Engineer: A lysine sits between two glutamates on one helical face of this target, a DnaK suppressor protein-like N-terminal domain-containing protein from an unclassified Bacteriovorax. Our binder is a nanobody, numbered sequentially.

The target is MDKLKDLIEQRQKLEERIKQLENELKKPLTNDSEENAVEEDNREVLYSLYQVEKENLARVDADINETK

The starting binder is QVQLQESGGGLVQAGGSLRLSCAASGSISSFTSLDWDRQAPGKQRELVATIDSSGITIYADSVKGRFTISRDNAKNTVYLQMNSLKPEDTAVYYCNALRIDSPRDIREYWGQGTQVTVSS

Modelled complex:
Amino acid sequence: MDKLKDLIEQRQKLEERIKQLENELKKPLTNDSEENAVEEDNREVLYSLYQVEKENLARVDADINETK
Amino acid sequence: QVQLQESGGGLVQAGGSLRLSCAASGSISSFTSLDWDRQAPGKQRELVATIDSSGITIYADSVKGRFTISRDNAKNTVYLQMNSLKPEDTAVYYCNALRIDSPRDIREYWGQGTQVTVSS
């Protein structure tokens, strides 16, 4: 079904973006305490985006379940 | 602290198959993702396959259709089934687990690696 195919493609793209965010989140902080403060602020932004994308994934999964 | 131990590597002829295992010393059900990475001599480490907590998988283009990642939460083990092996698959294969609990509680675990050598 075209709708199911579109949802599966959307899910794949979301998972790829989620994997990229995980890769960014796991990078170690530097030893410089000033750079670490900036990196912690960026990490908060990345974590928020990561949570949004995980919520989007859950919605797409629910839509896939309803289409089946 | 979770420890990861890979096994199942070895020498195999091109076209052959191997199954890698990654045994964890603790529960794997709480990890955000479980990965197989590989590093060939003189190259950067690259992602081979990932499986998330929902069982959804991603594969590197070079291994799609040939490799399958899976997990058994009851045995705390992640697997990589490698079929139709090619000499370019020769590398040390690493198990990697990622747990993201908060922006300040991100834990990554690596195994020691297992050598896979594919002869022509």

Analyst: That lysine is target K19, flanked by E15 and E22. Every structure and binding effect here is computed, not measured.

Engineer: Is D35Y in CDR1, with E108W in CDR3, good or bad for binding?

Analyst: Bad, by prediction. Binder D35 and E108 form salt bridges with target K19 and K26. With aromatics replacing both acids, no reliable pose emerges. Lost charge pairing may explain it, but either swap could be responsible.

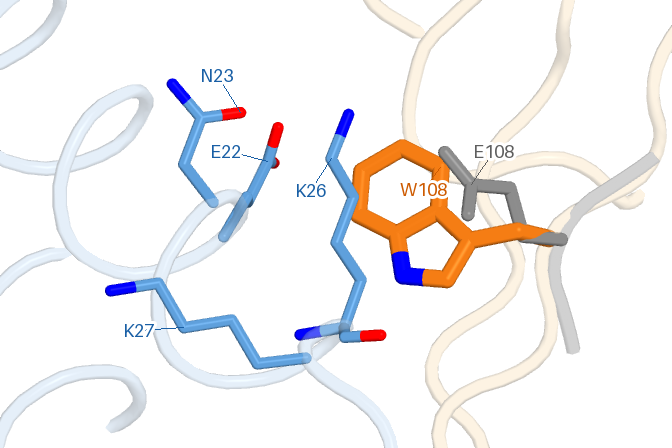
E108W near target K26, overlaid on the earlier pose, with the old side chain gray, the new orange and target residues blue. Each close-up shows one of several predicted models, with close polar atoms joined by dashes; the text counts only contacts that most of the models share.

Engineer: Is binding gained or reduced with S33R in CDR1 plus I100V in CDR3?

Analyst: Reduced, in the prediction. Binder S33 grazes target K19 and E22, while I100 rests against target Y47 and Y50. The variant's placement is uncertain, so arginine crowding and valine's shorter reach are only guesses.

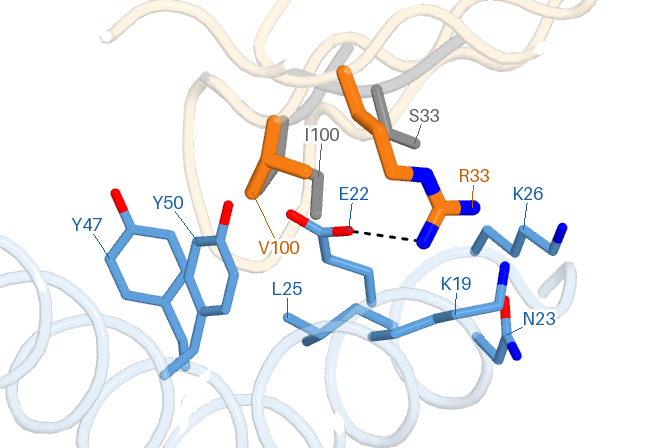
S33R and I100V with target K19, E22, Y47 and Y50.

Engineer: Does the D52Q variant, in CDR2, bind less or more avidly than the baseline?

Analyst: About equally, as modelled. Binder D52 has no lasting contact. Glutamine hydrogen-bonds to target E22, and binder I58 meets target K19, but that is apparently too little to matter.

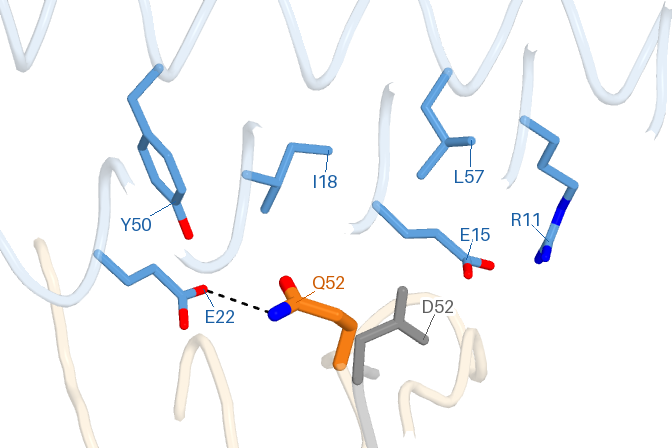
D52Q near target E15 and E22.

Engineer: Before I order D101E in CDR3, does it hurt binding?

Analyst: No, it's predicted to be essentially neutral. The backbone hydrogen bond from binder D101 to target Y47 fades to a glancing contact, seemingly at little cost.

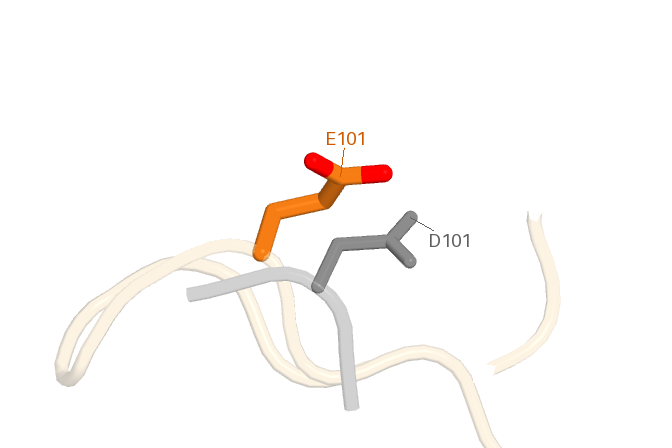
D101E, with no target residue close enough to draw.

Engineer: Would I58N in CDR2 with P103Y in CDR3 be a step backward?

Analyst: More like standing still, computationally. Binder position 58 keeps touching target E15. The tyrosine adds target R43 to proline's contacts with E44 and Y47, and binder R104 pairs with target E40. Despite those additions, the starting design remains the baseline.

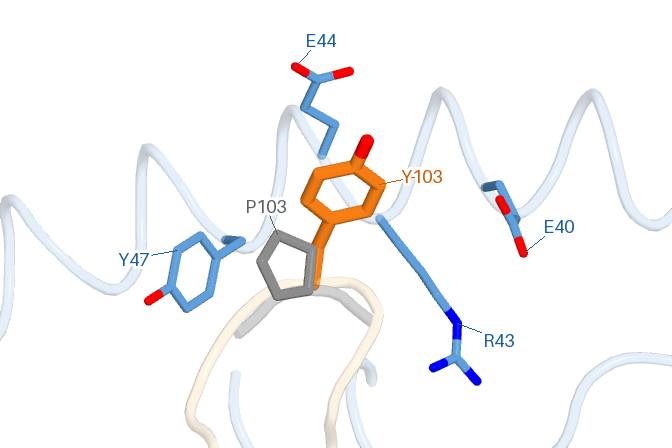
P103Y near target R43, E44 and Y47.

Engineer: Good or bad for binding: D52R?

Analyst: Good, by prediction, and it becomes the baseline. Where aspartate has no steady partner, arginine forms salt bridges with both target E15 and E22. Its long, positive side chain probably suits two acids that glutamine cannot pair with by charge. Binder S54 and T57 also gain hydrogen bonds to target E15 and Q12, respectively.

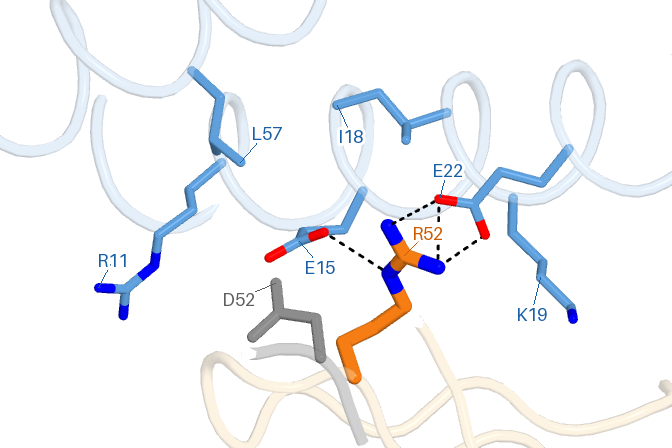
D52R near target E15, K19 and E22.

Engineer: Do we gain or lose binding with T32D in CDR1?

Analyst: We gain, in the model, and carry it forward. Threonine lies against target E22, whereas aspartate forms a salt bridge with target K54, the likely benefit. Binder I56 also shifts from target E15 to L57 and D61, though binder R52 now sits near target K19's like charge.

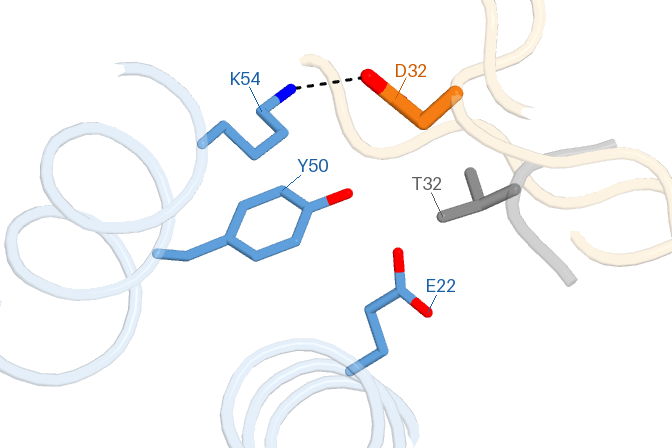
T32D near target E22, Y50 and K54.

Engineer: Does T50Q with I56W, both in CDR2, bind less or more avidly?

Analyst: Far less avidly, by prediction. Binder T50 sits against target K19, and I56 against target L57 and D61. Both replacements are larger and no dependable pose remains, which suggests crowding at one or both positions.

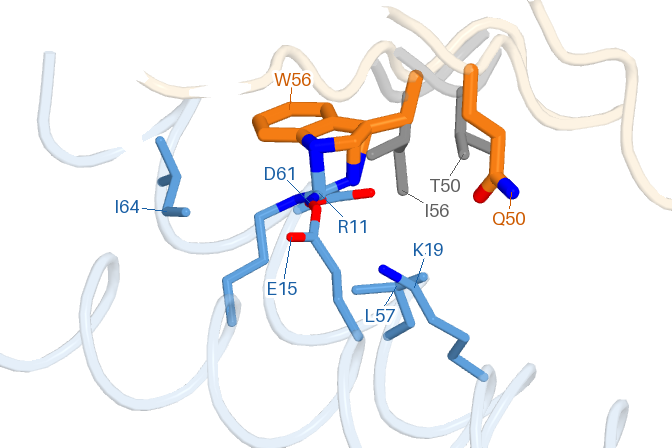
T50Q and I56W with target K19, L57 and D61.

Engineer: Before I order I58T, does it hurt?

Analyst: No, it's predicted to help, so it joins the baseline. Both side chains touch target E15, but binder Y59 gains a backbone hydrogen bond to target Q12. Threonine may let the strand settle closer. Small and polar may not be the whole story, since asparagine brings no gain alongside P103Y.

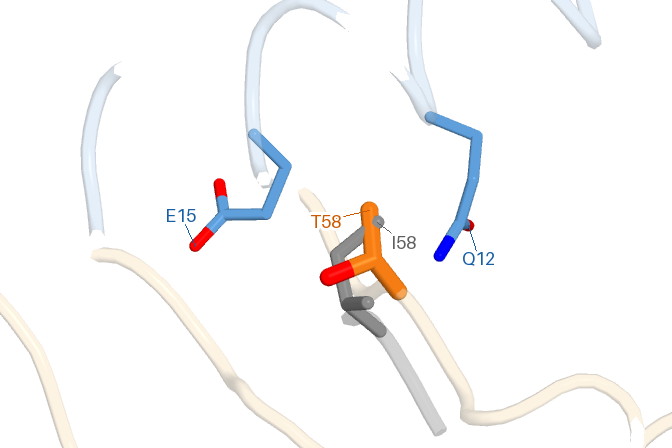
I58T near target Q12 and E15.

Engineer: Would D35K be a step backward?

Analyst: Yes, modelled binding worsens. The salt bridge to target K19 goes, and the new lysine lies near target K26, another positive charge. Binder S33 and T50 also lose hold of target K19. With the earlier tyrosine variant, this suggests the position needs an acid.

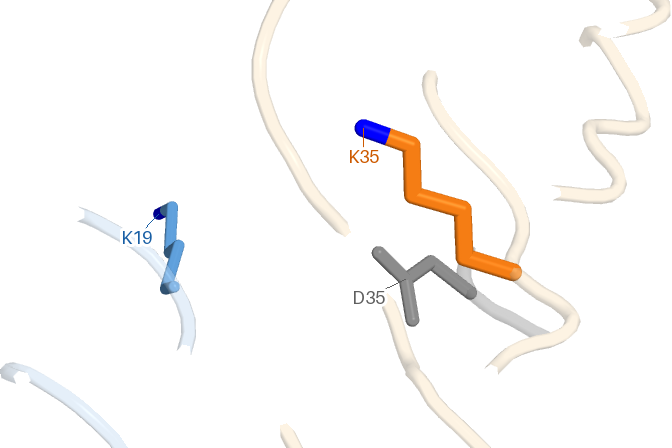
D35K near target K19.

Engineer: Is D32F good or bad?

Analyst: Very bad, by prediction. Phenylalanine cannot keep the salt bridge to target K54, and the binder finds no convincing placement. Uncharged threonine is tolerated here, so bulk probably adds to the damage.

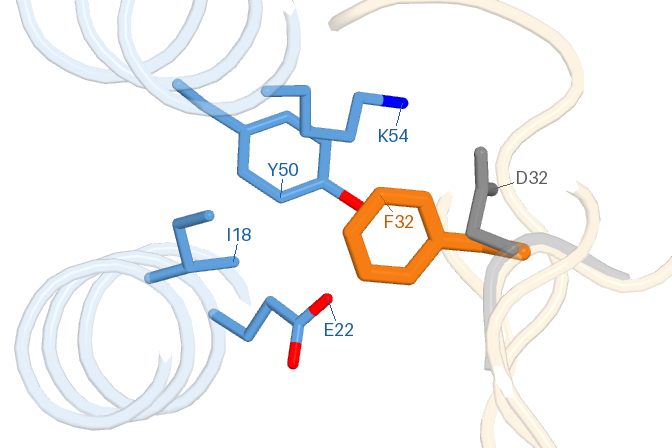
D32F overlaid on the earlier pose, near target Y50 and K54.

Engineer: Is binding gained or reduced with Y59E in CDR2?

Analyst: Neither; the prediction is about unchanged. The backbone hydrogen bond to target Q12 slips to a faint contact, while binder K64 bonds to that glutamine, perhaps compensating.

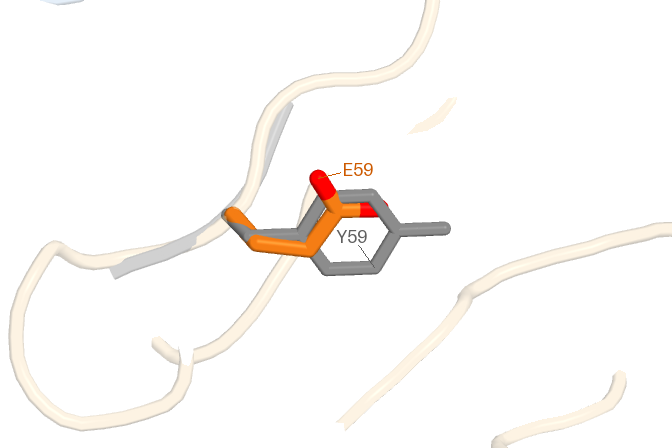
Y59E, with no target residue within drawing range.

Engineer: Does the R52K variant bind less or more avidly?

Analyst: Less avidly, as computed. Lysine keeps the salt bridge to target E22 and the like charge of K19 nearby, but loses E15. Arginine's broad guanidinium group seems better able to span both acids. Binder Y59 also loses its bond to target Q12.

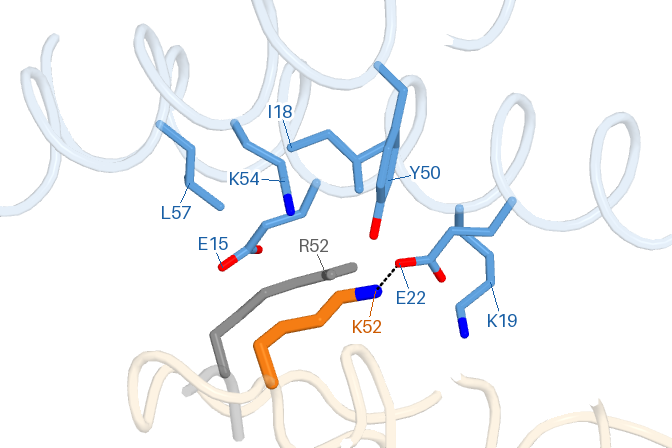
R52K near target E15, K19 and E22.

Engineer: If I order Y59L, does binding suffer?

Analyst: No, it's essentially neutral in the model. Like glutamate, leucine only brushes target Q12, so neither the tyrosine ring nor its backbone bond looks essential.

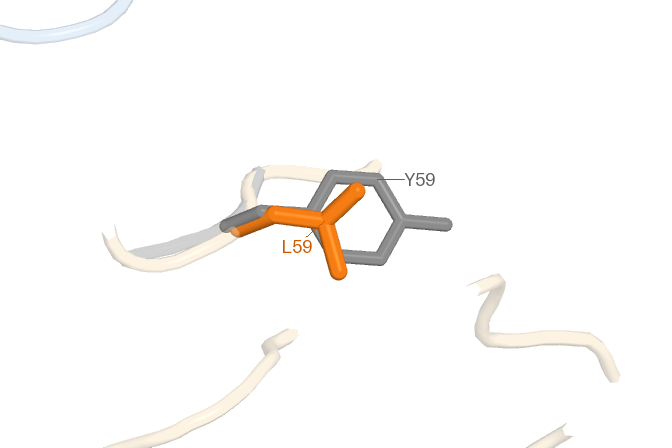
Y59L, with no target residue near enough to show.

Engineer: Would I56T with I106V in CDR3 be a step backward?

Analyst: No, a predicted step forward, and both enter the baseline. Threonine keeps isoleucine's contacts with target L57 and D61, adds R11 and hydrogen-bonds to D61. Valine touches target L25 as well as K26. A hydroxyl suits those charged neighbours, but the credit cannot be split between the swaps.

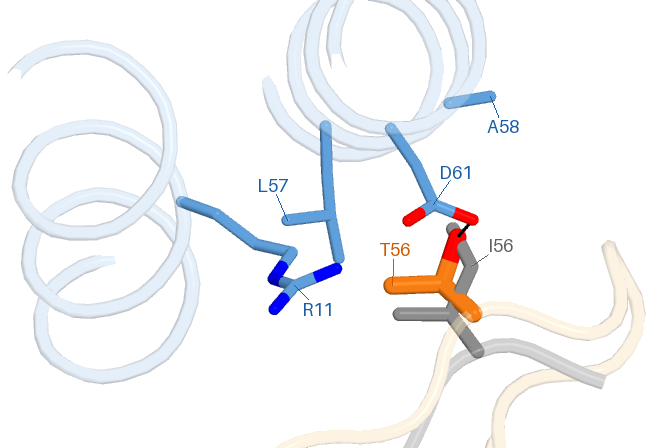
I56T near target R11, L57 and D61.

Engineer: Good or bad: T57R in CDR2 with L98M in CDR3?

Analyst: Neither, by prediction. Binder position 57 only skims target R11 with either residue. Methionine keeps leucine's contact with target E22 but drops K26, with no evident net cost.

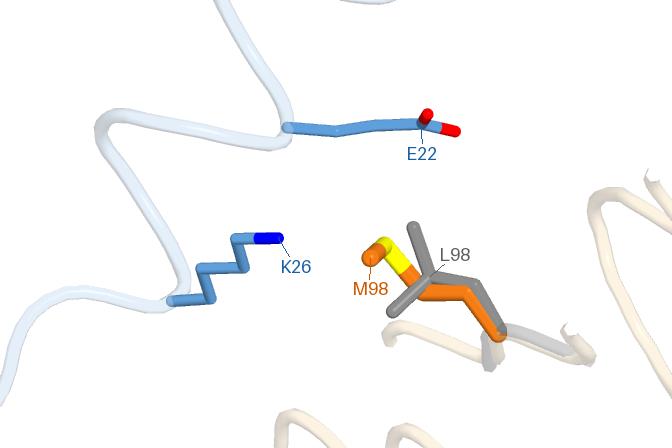
L98M near target E22 and K26.

Engineer: Is binding gained or reduced with P103R?

Analyst: Greatly reduced, as modelled. Proline nestles against target R43, E44 and Y47, with a backbone hydrogen bond to R43. Arginine turns up far away, pairing with target E15, bonding to Q12 and facing R11's positive charge. The binder evidently shifts pose, and one new salt bridge seems poor compensation.

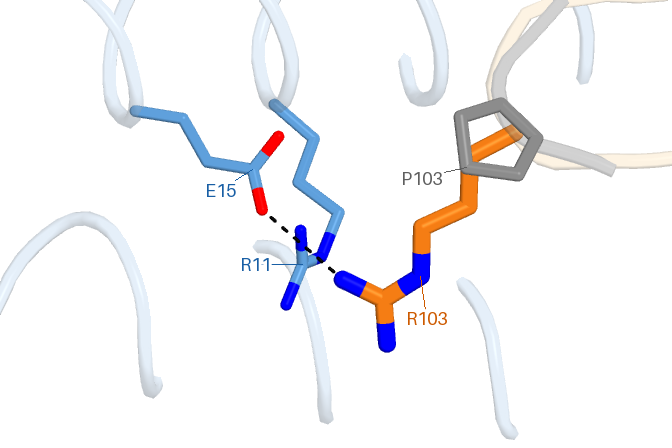
P103R near target R11 and E15, with the old binder overlaid on the new pose.

Engineer: Does R52A with P103I bind less or more avidly?

Analyst: Less avidly, by prediction. Alanine gives up the salt bridges to target E15 and E22. Isoleucine keeps proline's neighbours and adds target E40, but lacks the backbone bond to R43. The lysine variant makes losing arginine the likelier cause, though this pair cannot prove it.

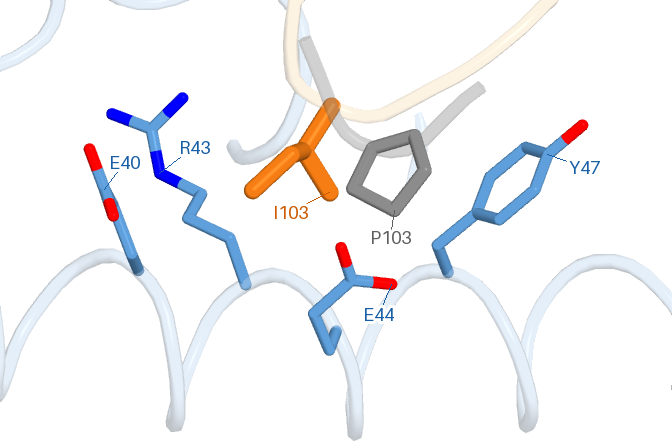
P103I near target E40, R43, E44 and Y47.

Engineer: Which design comes out best overall?

Analyst: The one carrying T32D, D52R, I56T, I58T and I106V. Its predicted binding is far better than the start's, with a confidently modelled interface.

Its sequence is QVQLQESGGGLVQAGGSLRLSCAASGSISSFDSLDWDRQAPGKQRELVATIRSSGTTTYADSVKGRFTISRDNAKNTVYLQMNSLKPEDTAVYYCNALRIDSPRDVREYWGQGTQVTVSS

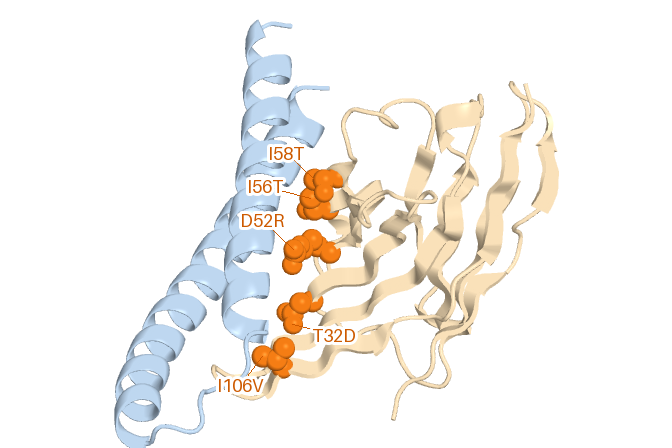
The final complex, target pale blue and binder pale orange, with side chains that differ from the start as orange spheres.

Engineer: So what does this target want from a binder?

Analyst: The predictions favor closely matched charges: binder R52 spanning target E15 and E22, D32 facing target K54, and D35 facing target K19. Binder E108 also pairs with target K26, though it is never changed alone.

Around those, they favor compact side chains: threonine at binder 58 and, as a pair, threonine at 56 and valine at 106. Binder I100 and P103 cover the patch around target Y47, while positions 59 and 101 tolerate the swaps tried.

They disfavor an aromatic at binder 32, lysine at 35 or 52, arginine at 103, and enlarging 50 and 56 together. Extra contacts alone do not reliably improve predicted binding.